# A nanobody against a Streptomyces ATP-binding protein

A tryptophan side chain stood out at this site on a Streptomyces ATP-binding protein, set among strands that also carried leucine, valine, glutamine and arginine residues.

Target sequence: MLVRNRRSANWSLEAAVWSPKKACSNVVRQLHDWGYREADQAAGDLTEALVRATVADGGRRVSLHLADQNRQALIVALSHRPGLAVADTAVLAELTSLGAVSCGTDTAEDGRRIWAVLDL

Starting nanobody: QVQLQESGGGLVQAGGSLRLSCAASGQTFDRTLMGWFRQAPGKEREFVALILLQIGMTYYADSVQGRFTISRDNAETTVYLQMNSLKPEDTAVYYCAASLKYVFYSEEKYDYWGQGTQVTVSS

Predicted complex (target, then binder):
């Protein structure tokens, strides 16, 4: 049996107003390099929404992870703002409307995470 | 096919610790994540913890955050659940599950399940 795709990419970005668009470009380019071209709009839109919400959390940096396994993409953004008392969940409805087959948010040791899953 | 076998359950007093193991065998190379669920008598099965096998990211139910730790071996064929500061409310059958997709908390979408191991926490 052939080994299925198990690959990932990571970026560290400033938490800035231009970061959603830069993140979108990074994710779409990476998906192209992996051979996926039918997911540009959905992956781009999901990434922008994730990063915009993460920038709004108010940390200095955004960590962005993209993983592809078995033709399913996982996109994760981490705010590096530990100790948020209230996590804003309004973005989850937007992620679903943009095509995420699953999404969520939680708090890790080093900040708030928002994630979305997209079928490739 | 993937087979999952839990071990490490038992009886422990409140405040104690227990470590569960889940060994995967068969065609294990395509698994994306593994997780633990639990079911107390008369209740629905609930999510406890999961790990994304490739990248090691972990996720926990609020009720166990800070007390339980999920981890994996280097071969990604065994996952562990270290359970500390156990409470009577943690009493349940604990099930190991695995999926080929990023299904996270969606219990009904996990592809493979173990038979369960009983954890009983006494007062």
């Amino acid at each position: 049996m052939l080994v299925r795709n198990r690959r990932s990419a990571n970026w560290s970005l400033e938490a800035a107003v231009w970061s959603p668009k830069k993140a979108c470009s990074n994710v779409v380019r990476q998906l192209h390099d992996w051979g996926y071209r039918e997911a540009d709009q959905a992956a781009g839109d999901l990434t922008e929404a994730l990063v915009r919400a993460t920038v709004a959390d108010g940390g200095r940096r955004v960590s962005l992870h993209l993983a592809d396994q078995n033709r399913q993409a996982l996109i994760v953004a981490l705010s590096h703002r530990p100790g948020l008392a209230v996590a804003d969940t309004a973005v989850l409805a937007e992620l679903t409307s943009l095509g995420a087959v699953s999404c969520g948010t939680d708090t890790a040791e080093d900040g708030r995470r928002i994630w979305a899953v997209l079928d490739l | 096919q993937v087979q999952l076998q839990e071990s490490g359950g038992g009886l422990v007093q409140a405040g104690g610790s227990l470590r569960l193991s889940c060994a995967a065998s068969g065609q294990t190379f395509d698994r994306t994540l593994m997780g633990w669920f639990r079911q107390a008598p008369g209740k629905e099965r609930e999510f406890v913890a999961l790990i994304l096998l490739q990248i090691g990211m972990t996720y926990y139910a609020d009720s166990v955050q800070g007390r339980f730790t999920i981890s994996r071996d280097n071969a990604e064929t065994t996952v562990y659940l270290q359970m500390n500061s156990l409470k009577p409310e943690d009493t349940a059958v604990y099930y190991c599950a695995a999926s080929l997709k990023y299904v996270f908390y969606s219990e009904e979408k996990y592809d493979y399940w173990g038979q369960g191991t009983q954890v009983t926490v006494s007062s």

All structures and binding outcomes here were predicted by computer, and none was measured. Numbering is sequential along each chain and follows no antibody scheme.

In the starting model, the binder's Tyr59, Phe104 and Tyr105 gathered around target Trp115. CDR1 met target Gln69 and Asn70, while CDR2 extended across target Arg6, His65 and Arg113. Each design was compared with its parent sequence, the best one up to that point.

## Tyr105→Leu

Predicted binding with Tyr105→Leu worsened sharply. This CDR3 tyrosine had rested against target Trp115, and with leucine the nanobody could not be placed reliably. A branched side chain was probably a poor substitute for a flat ring beside the indole. Tyr105 was kept.

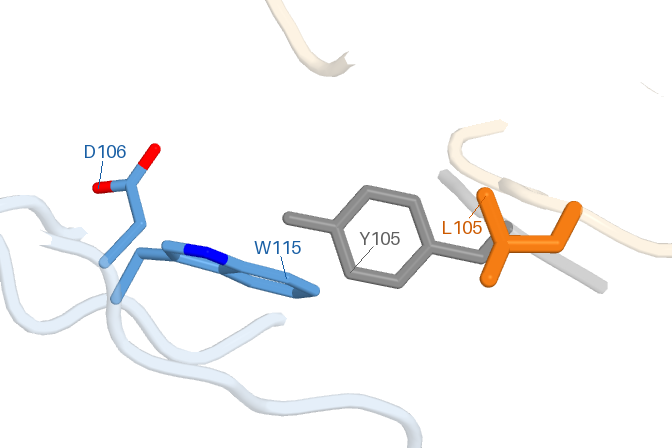
Tyr105→Leu, with the old side chain in gray, the new one in orange, and target Asp106 and Trp115 in blue. Only one of the repeated predictions is pictured each time, with dashes for its possible hydrogen bonds; the text follows the consensus of the predictions, so the two can differ.

## Arg31→Pro

On this prediction, Arg31→Pro made binding stronger. Both residues hydrogen-bonded to target Gln69 through the CDR1 backbone. The gains appeared next door, where binder Asp30 added a salt bridge to target Arg6 and both backbone and side-chain hydrogen bonds to target Gln69. Proline restricts backbone rotation and may have settled the loop in a useful shape. The mutation was carried forward.

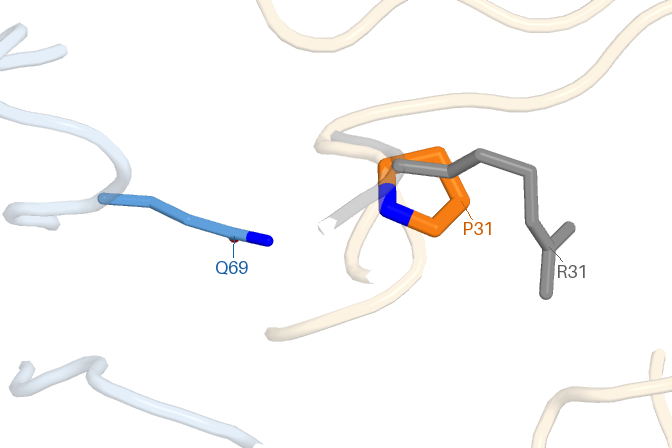
Arg31→Pro beside target Gln69.

## Gln54→Glu

Predicted affinity for the target after Gln54→Glu was greatly reduced. The CDR2 glutamine had lain against target Arg6 and hydrogen-bonded to the backbone of target Arg7, whereas the glutamate design had no dependable bound arrangement. An acid near arginines looks attractive, but that proximity was not enough here. The parent sequence stayed as it was.

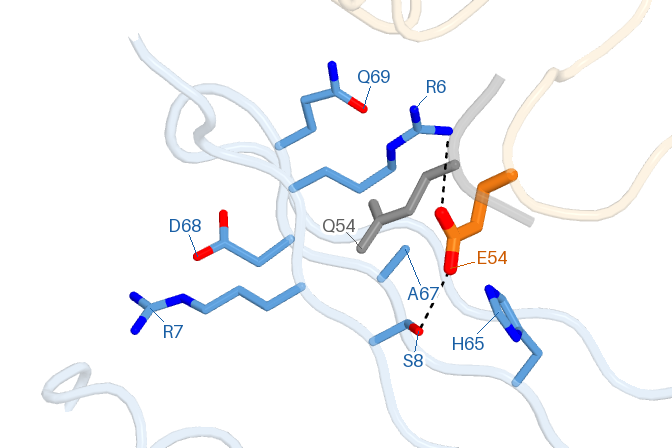
Gln54→Glu with target Arg6, Arg7, Ser8 and Gln69.

## Tyr102→Trp

Binding with Tyr102→Trp was predicted to improve. The CDR3 tyrosine had touched target Gln72, Leu74 and Val117. Tryptophan kept the backbone hydrogen bond to Gln72 and spread over target Ala67, Asp68, Gln69, Gln72, Ala73 and Leu74, suggesting that the larger ring covered these strands better. Binder Gln54 also exchanged its hydrogen bond to the target Arg7 backbone for one to target Gln69. Trp102 joined the parent sequence.

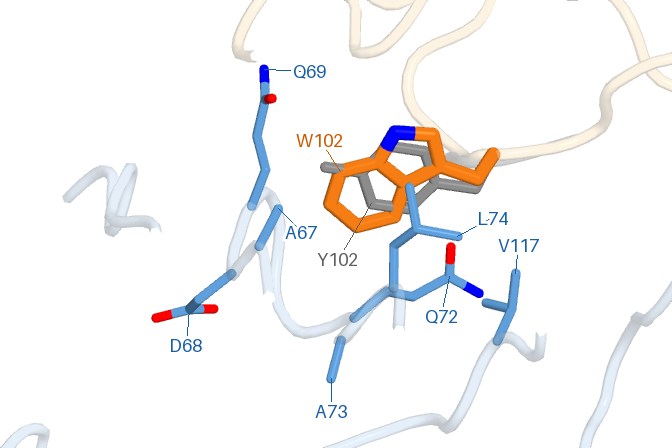
Tyr102→Trp with target Ala67, Gln69, Gln72, Leu74 and Val117.

## Phe29→Asp/Gln54→Asp/Met57→Leu/Trp102→Tyr

In the model, Phe29→Asp/Gln54→Asp/Met57→Leu/Trp102→Tyr made binding much weaker, and no convincing complex emerged. In the parent sequence, the Phe29 backbone had bonded to target Arg4, Gln54 had engaged target Arg6, Ser8 and Gln69, and Met57 had rested on target His65 and Val76. Giving up the broad Trp102 contact plausibly contributed, but the loss could not be assigned to any single mutation. None was kept.

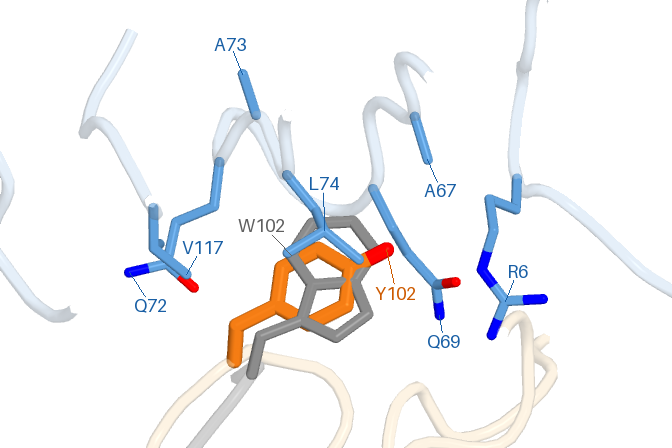
Trp102→Tyr with target Ala67, Gln69, Gln72 and Leu74.

## Gln54→Glu alongside Trp102

Computed affinity after Gln54→Glu, now with Trp102 present, was reduced. This time the glutamate had a defined position, forming a salt bridge with target Arg6 and a hydrogen bond to target Ser8. However, the glutamine's bonds to target Gln69 and the Ser8 backbone disappeared, as did the contact between binder Trp102 and target Gln69. The new ion pair apparently did not repay those losses in this background, and Gln54 stayed.

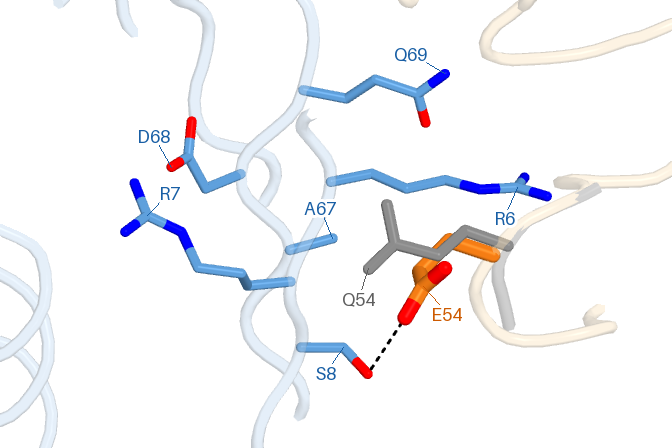
Gln54→Glu with target Arg6, Ser8, Ala67 and Gln69.

## Ser99→Ala/Ser106→Asp

Modelled binding with Ser99→Ala/Ser106→Asp improved. Neither CDR3 position made a lasting contact with the target before or after. A salt bridge appeared elsewhere, between binder framework Glu76 and target Arg4. An effect on loop shape or overall charge was possible, but the contacts gave no direct explanation and did not separate the mutations. Both were carried forward.

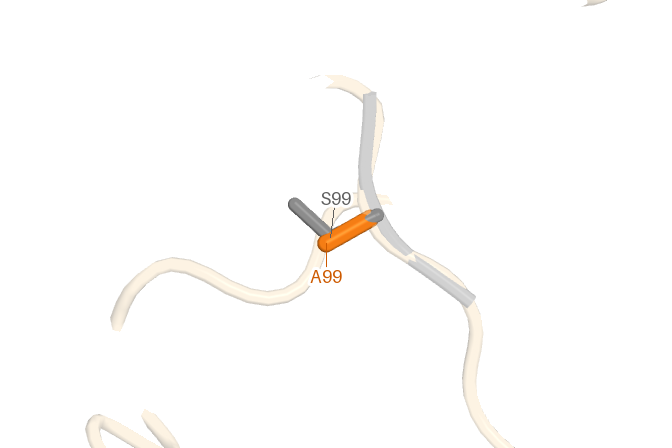
Ser99→Ala, with no target residue near enough to be shown.

## Thr32→Tyr/Lys101→Tyr/Trp102→Met/Phe104→Leu

On this prediction, Thr32→Tyr/Lys101→Tyr/Trp102→Met/Phe104→Leu made binding far weaker, leaving the nanobody's placement uncertain. Binder Thr32 had touched target Gln69, and binder Lys101 had lain along target Gln72. Both became bulky rings, while the rings covering target Leu74 and its neighbours became aliphatic side chains. Either crowding or lost aromatic packing could have been responsible. The design was dropped.

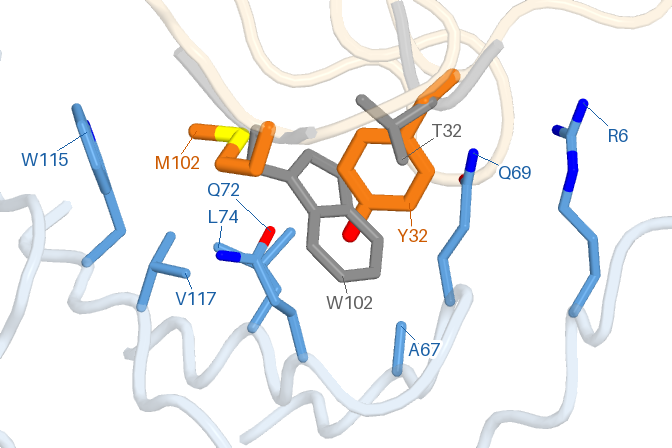
Trp102→Met and Thr32→Tyr with target Gln69, Gln72, Leu74 and Trp115.

## Pro31→Leu

Expected affinity after Pro31→Leu was essentially unchanged. The backbone hydrogen bond to target Gln69 survived, and the surrounding contacts shifted. Binder Phe29 gained packing against target Arg4 and Arg6 and a backbone bond to Gln69. Binder Asp30 lost its side-chain links to target Arg6 and Gln69, and binder Glu76 lost its salt bridge to Arg4. Gains and losses seemed to cancel, and the parent sequence retained Pro31.

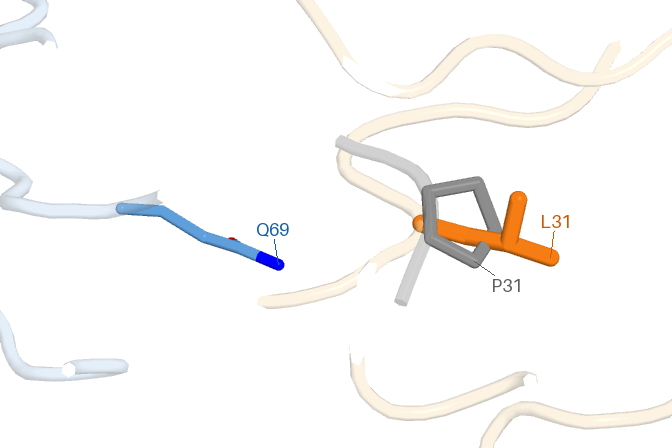
Pro31→Leu beside target Gln69.

## Gln54→Asp

Predicted binding with Gln54→Asp worsened. The shorter side chain still touched target Arg6 but hydrogen-bonded to target His65 in place of Gln69. Binder Met57 lost its contact with that histidine, and binder Asp30 lost its salt bridge to Arg6. New contacts from binder Thr28 and Phe29 to the target's N-terminus apparently did not compensate, so the mutation was not kept.

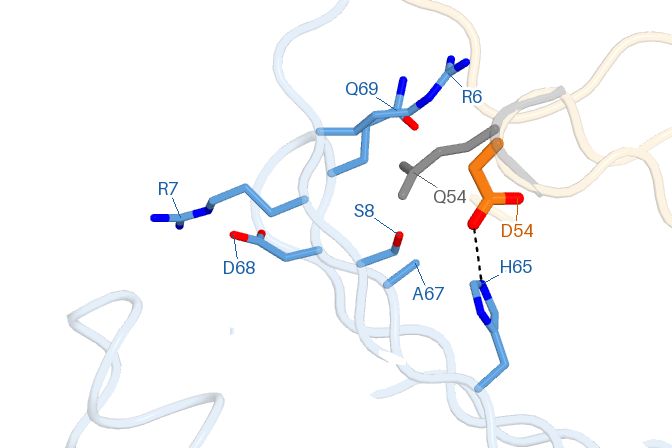
Gln54→Asp with target Arg6, His65 and Gln69.

## Phe104→Tyr

By the model's estimate, Phe104→Tyr made binding much weaker. The CDR3 phenylalanine had sat against target Leu74 and Trp115, and adding only a hydroxyl left no trustworthy complex. That group may have lacked room, or been buried on a nonpolar surface without a hydrogen-bond partner. Phe104 remained.

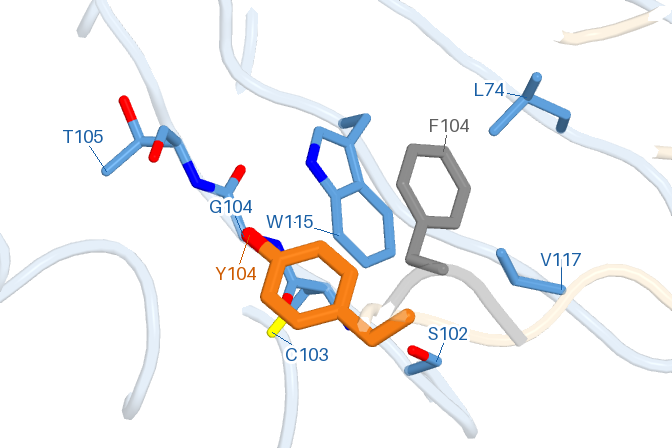
Phe104→Tyr overlaid on the parent sequence's pose, with target Leu74, Trp115 and Val117.

## Tyr59→Glu

Predicted affinity after Tyr59→Glu fell steeply. The CDR2 tyrosine had lain across target Asp106, Arg113 and Trp115. Glutamate hydrogen-bonded to Trp115 but gave up the ring's packing and brought a negative charge close to target Asp106, a likely source of repulsion. Binder Met57 also traded target His65 for Arg113. Tyr59 was retained.

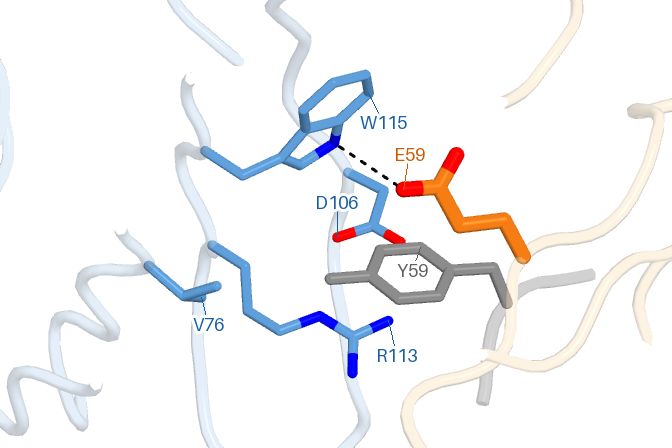
Tyr59→Glu with target Val76, Asp106, Arg113 and Trp115.

## Thr32→Met/Leu53→Asp/Leu100→Gln/Phe104→Val

Binding with Thr32→Met/Leu53→Asp/Leu100→Gln/Phe104→Val was computed to worsen greatly, with no well-defined bound position. In the parent sequence, Thr32 had contacted target Gln69, Leu53 had only grazed target Arg6, and Leu100 had bonded to target Asn70 through its backbone. Valine was probably too small to replace Phe104 against target Leu74 and Trp115, although its effect was not isolated. All four mutations were discarded.

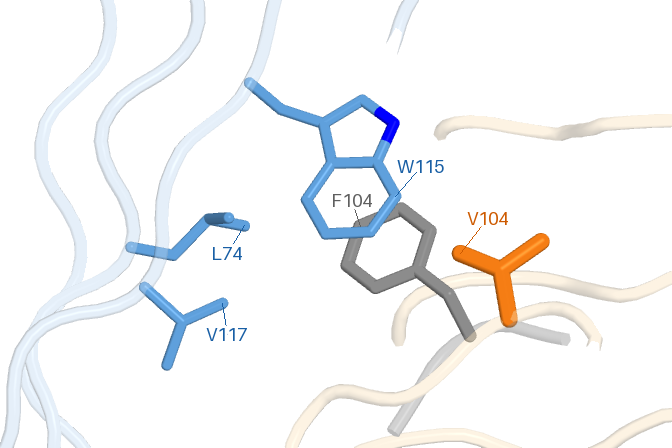
Phe104→Val overlaid on the parent sequence's pose, with target Leu74, Trp115 and Val117.

## Trp102→Lys

On this prediction, Trp102→Lys made binding far weaker. The indole had covered a patch running from target Ala67 and Gln69 to Leu74 and Val117, and the lysine design found no reliable fit. A slender, charged side chain presumably could not cover that broad, partly hydrophobic surface. Trp102 stayed.

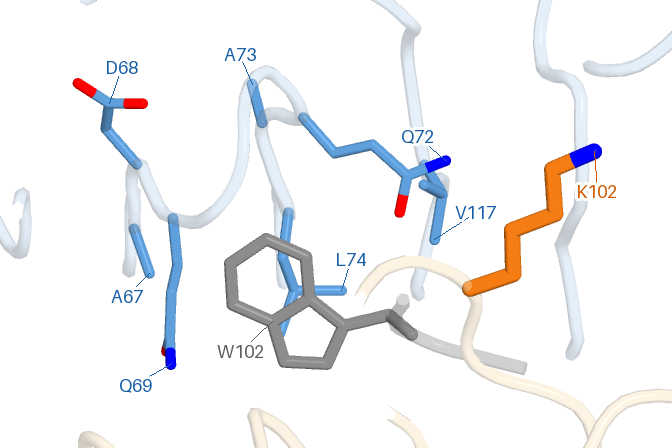
Trp102→Lys overlaid on the parent sequence's pose, with target Ala67, Gln72, Leu74 and Val117.

## Pro31→Leu/Leu33→Met/Gln54→Glu/Thr58→Glu

Predicted affinity after Pro31→Leu/Leu33→Met/Gln54→Glu/Thr58→Glu improved. Binder Glu54 gave up the glutamine's bond to target Gln69 and lay along target Arg6, Arg7 and Ser8, forming a salt bridge with Arg6 and hydrogen bonds to the side chain and backbone of Ser8. Binder Glu58 kept the threonine's backbone bond to target Arg113, and position 33 still had no persistent target contact. Leu31 kept the backbone bond to target Gln69, with the same shifts at binder Phe29, Asp30 and Glu76 as when it was introduced alone.

By itself, Pro31→Leu had been neutral, and Gln54→Glu had been unfavorable in earlier parent sequences. The gain could therefore have come from Met33, Glu58 or the combination. All four mutations were kept.

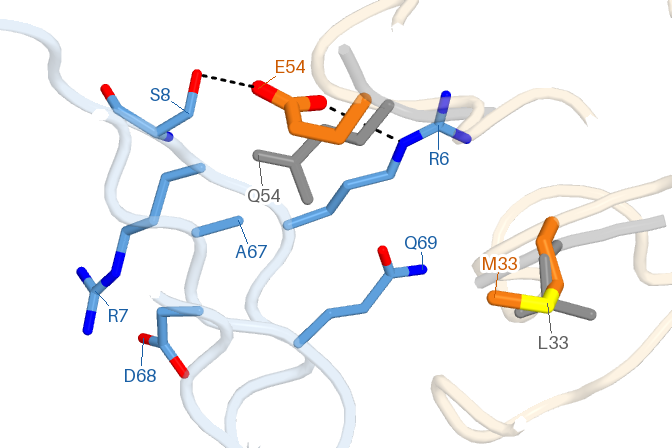
Gln54→Glu and Leu33→Met with target Arg6, Arg7, Ser8 and Gln69.

## The resulting nanobody

That design was the best overall, with a confidently modelled interface and far better predicted binding than the start. Its net mutations were Arg31→Leu/Leu33→Met/Gln54→Glu/Thr58→Glu/Ser99→Ala/Tyr102→Trp/Ser106→Asp.

Final sequence: QVQLQESGGGLVQAGGSLRLSCAASGQTFDLTMMGWFRQAPGKEREFVALILLEIGMEYYADSVQGRFTISRDNAETTVYLQMNSLKPEDTAVYYCAAALKWVFYDEEKYDYWGQGTQVTVSS

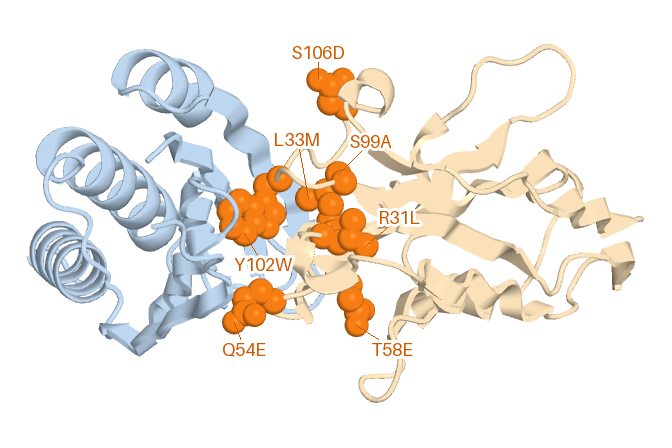
The final complex, with the target in pale blue, the binder in pale orange and side chains that differ from the start as orange spheres.

## What the target favored

The predictions favored particular aromatic side chains on the target's strands: binder Trp102 over the patch around Leu74, Phe104 against target Leu74 and Trp115, and Tyr59 against target Asp106 and Arg113. Tyrosine was also preferred to leucine at binder position 105, although it was not among the final contacts. Binder Ile55 and Met57 supplied nonpolar packing around target His65.

Target Gln69 and Asn70 were held largely by the binder's backbone, and position 31 accepted proline or leucine. At binder position 54, glutamine beat either acid in single mutations, and glutamate was favored only together with Leu31, Met33 and Glu58.

The predictions argued against lysine at binder position 102, a hydroxyl on the ring at 104, and an acid at 59 facing target Asp106. They also argued against adding an acid merely because a target arginine lay nearby, without checking which neighbouring contacts it displaced.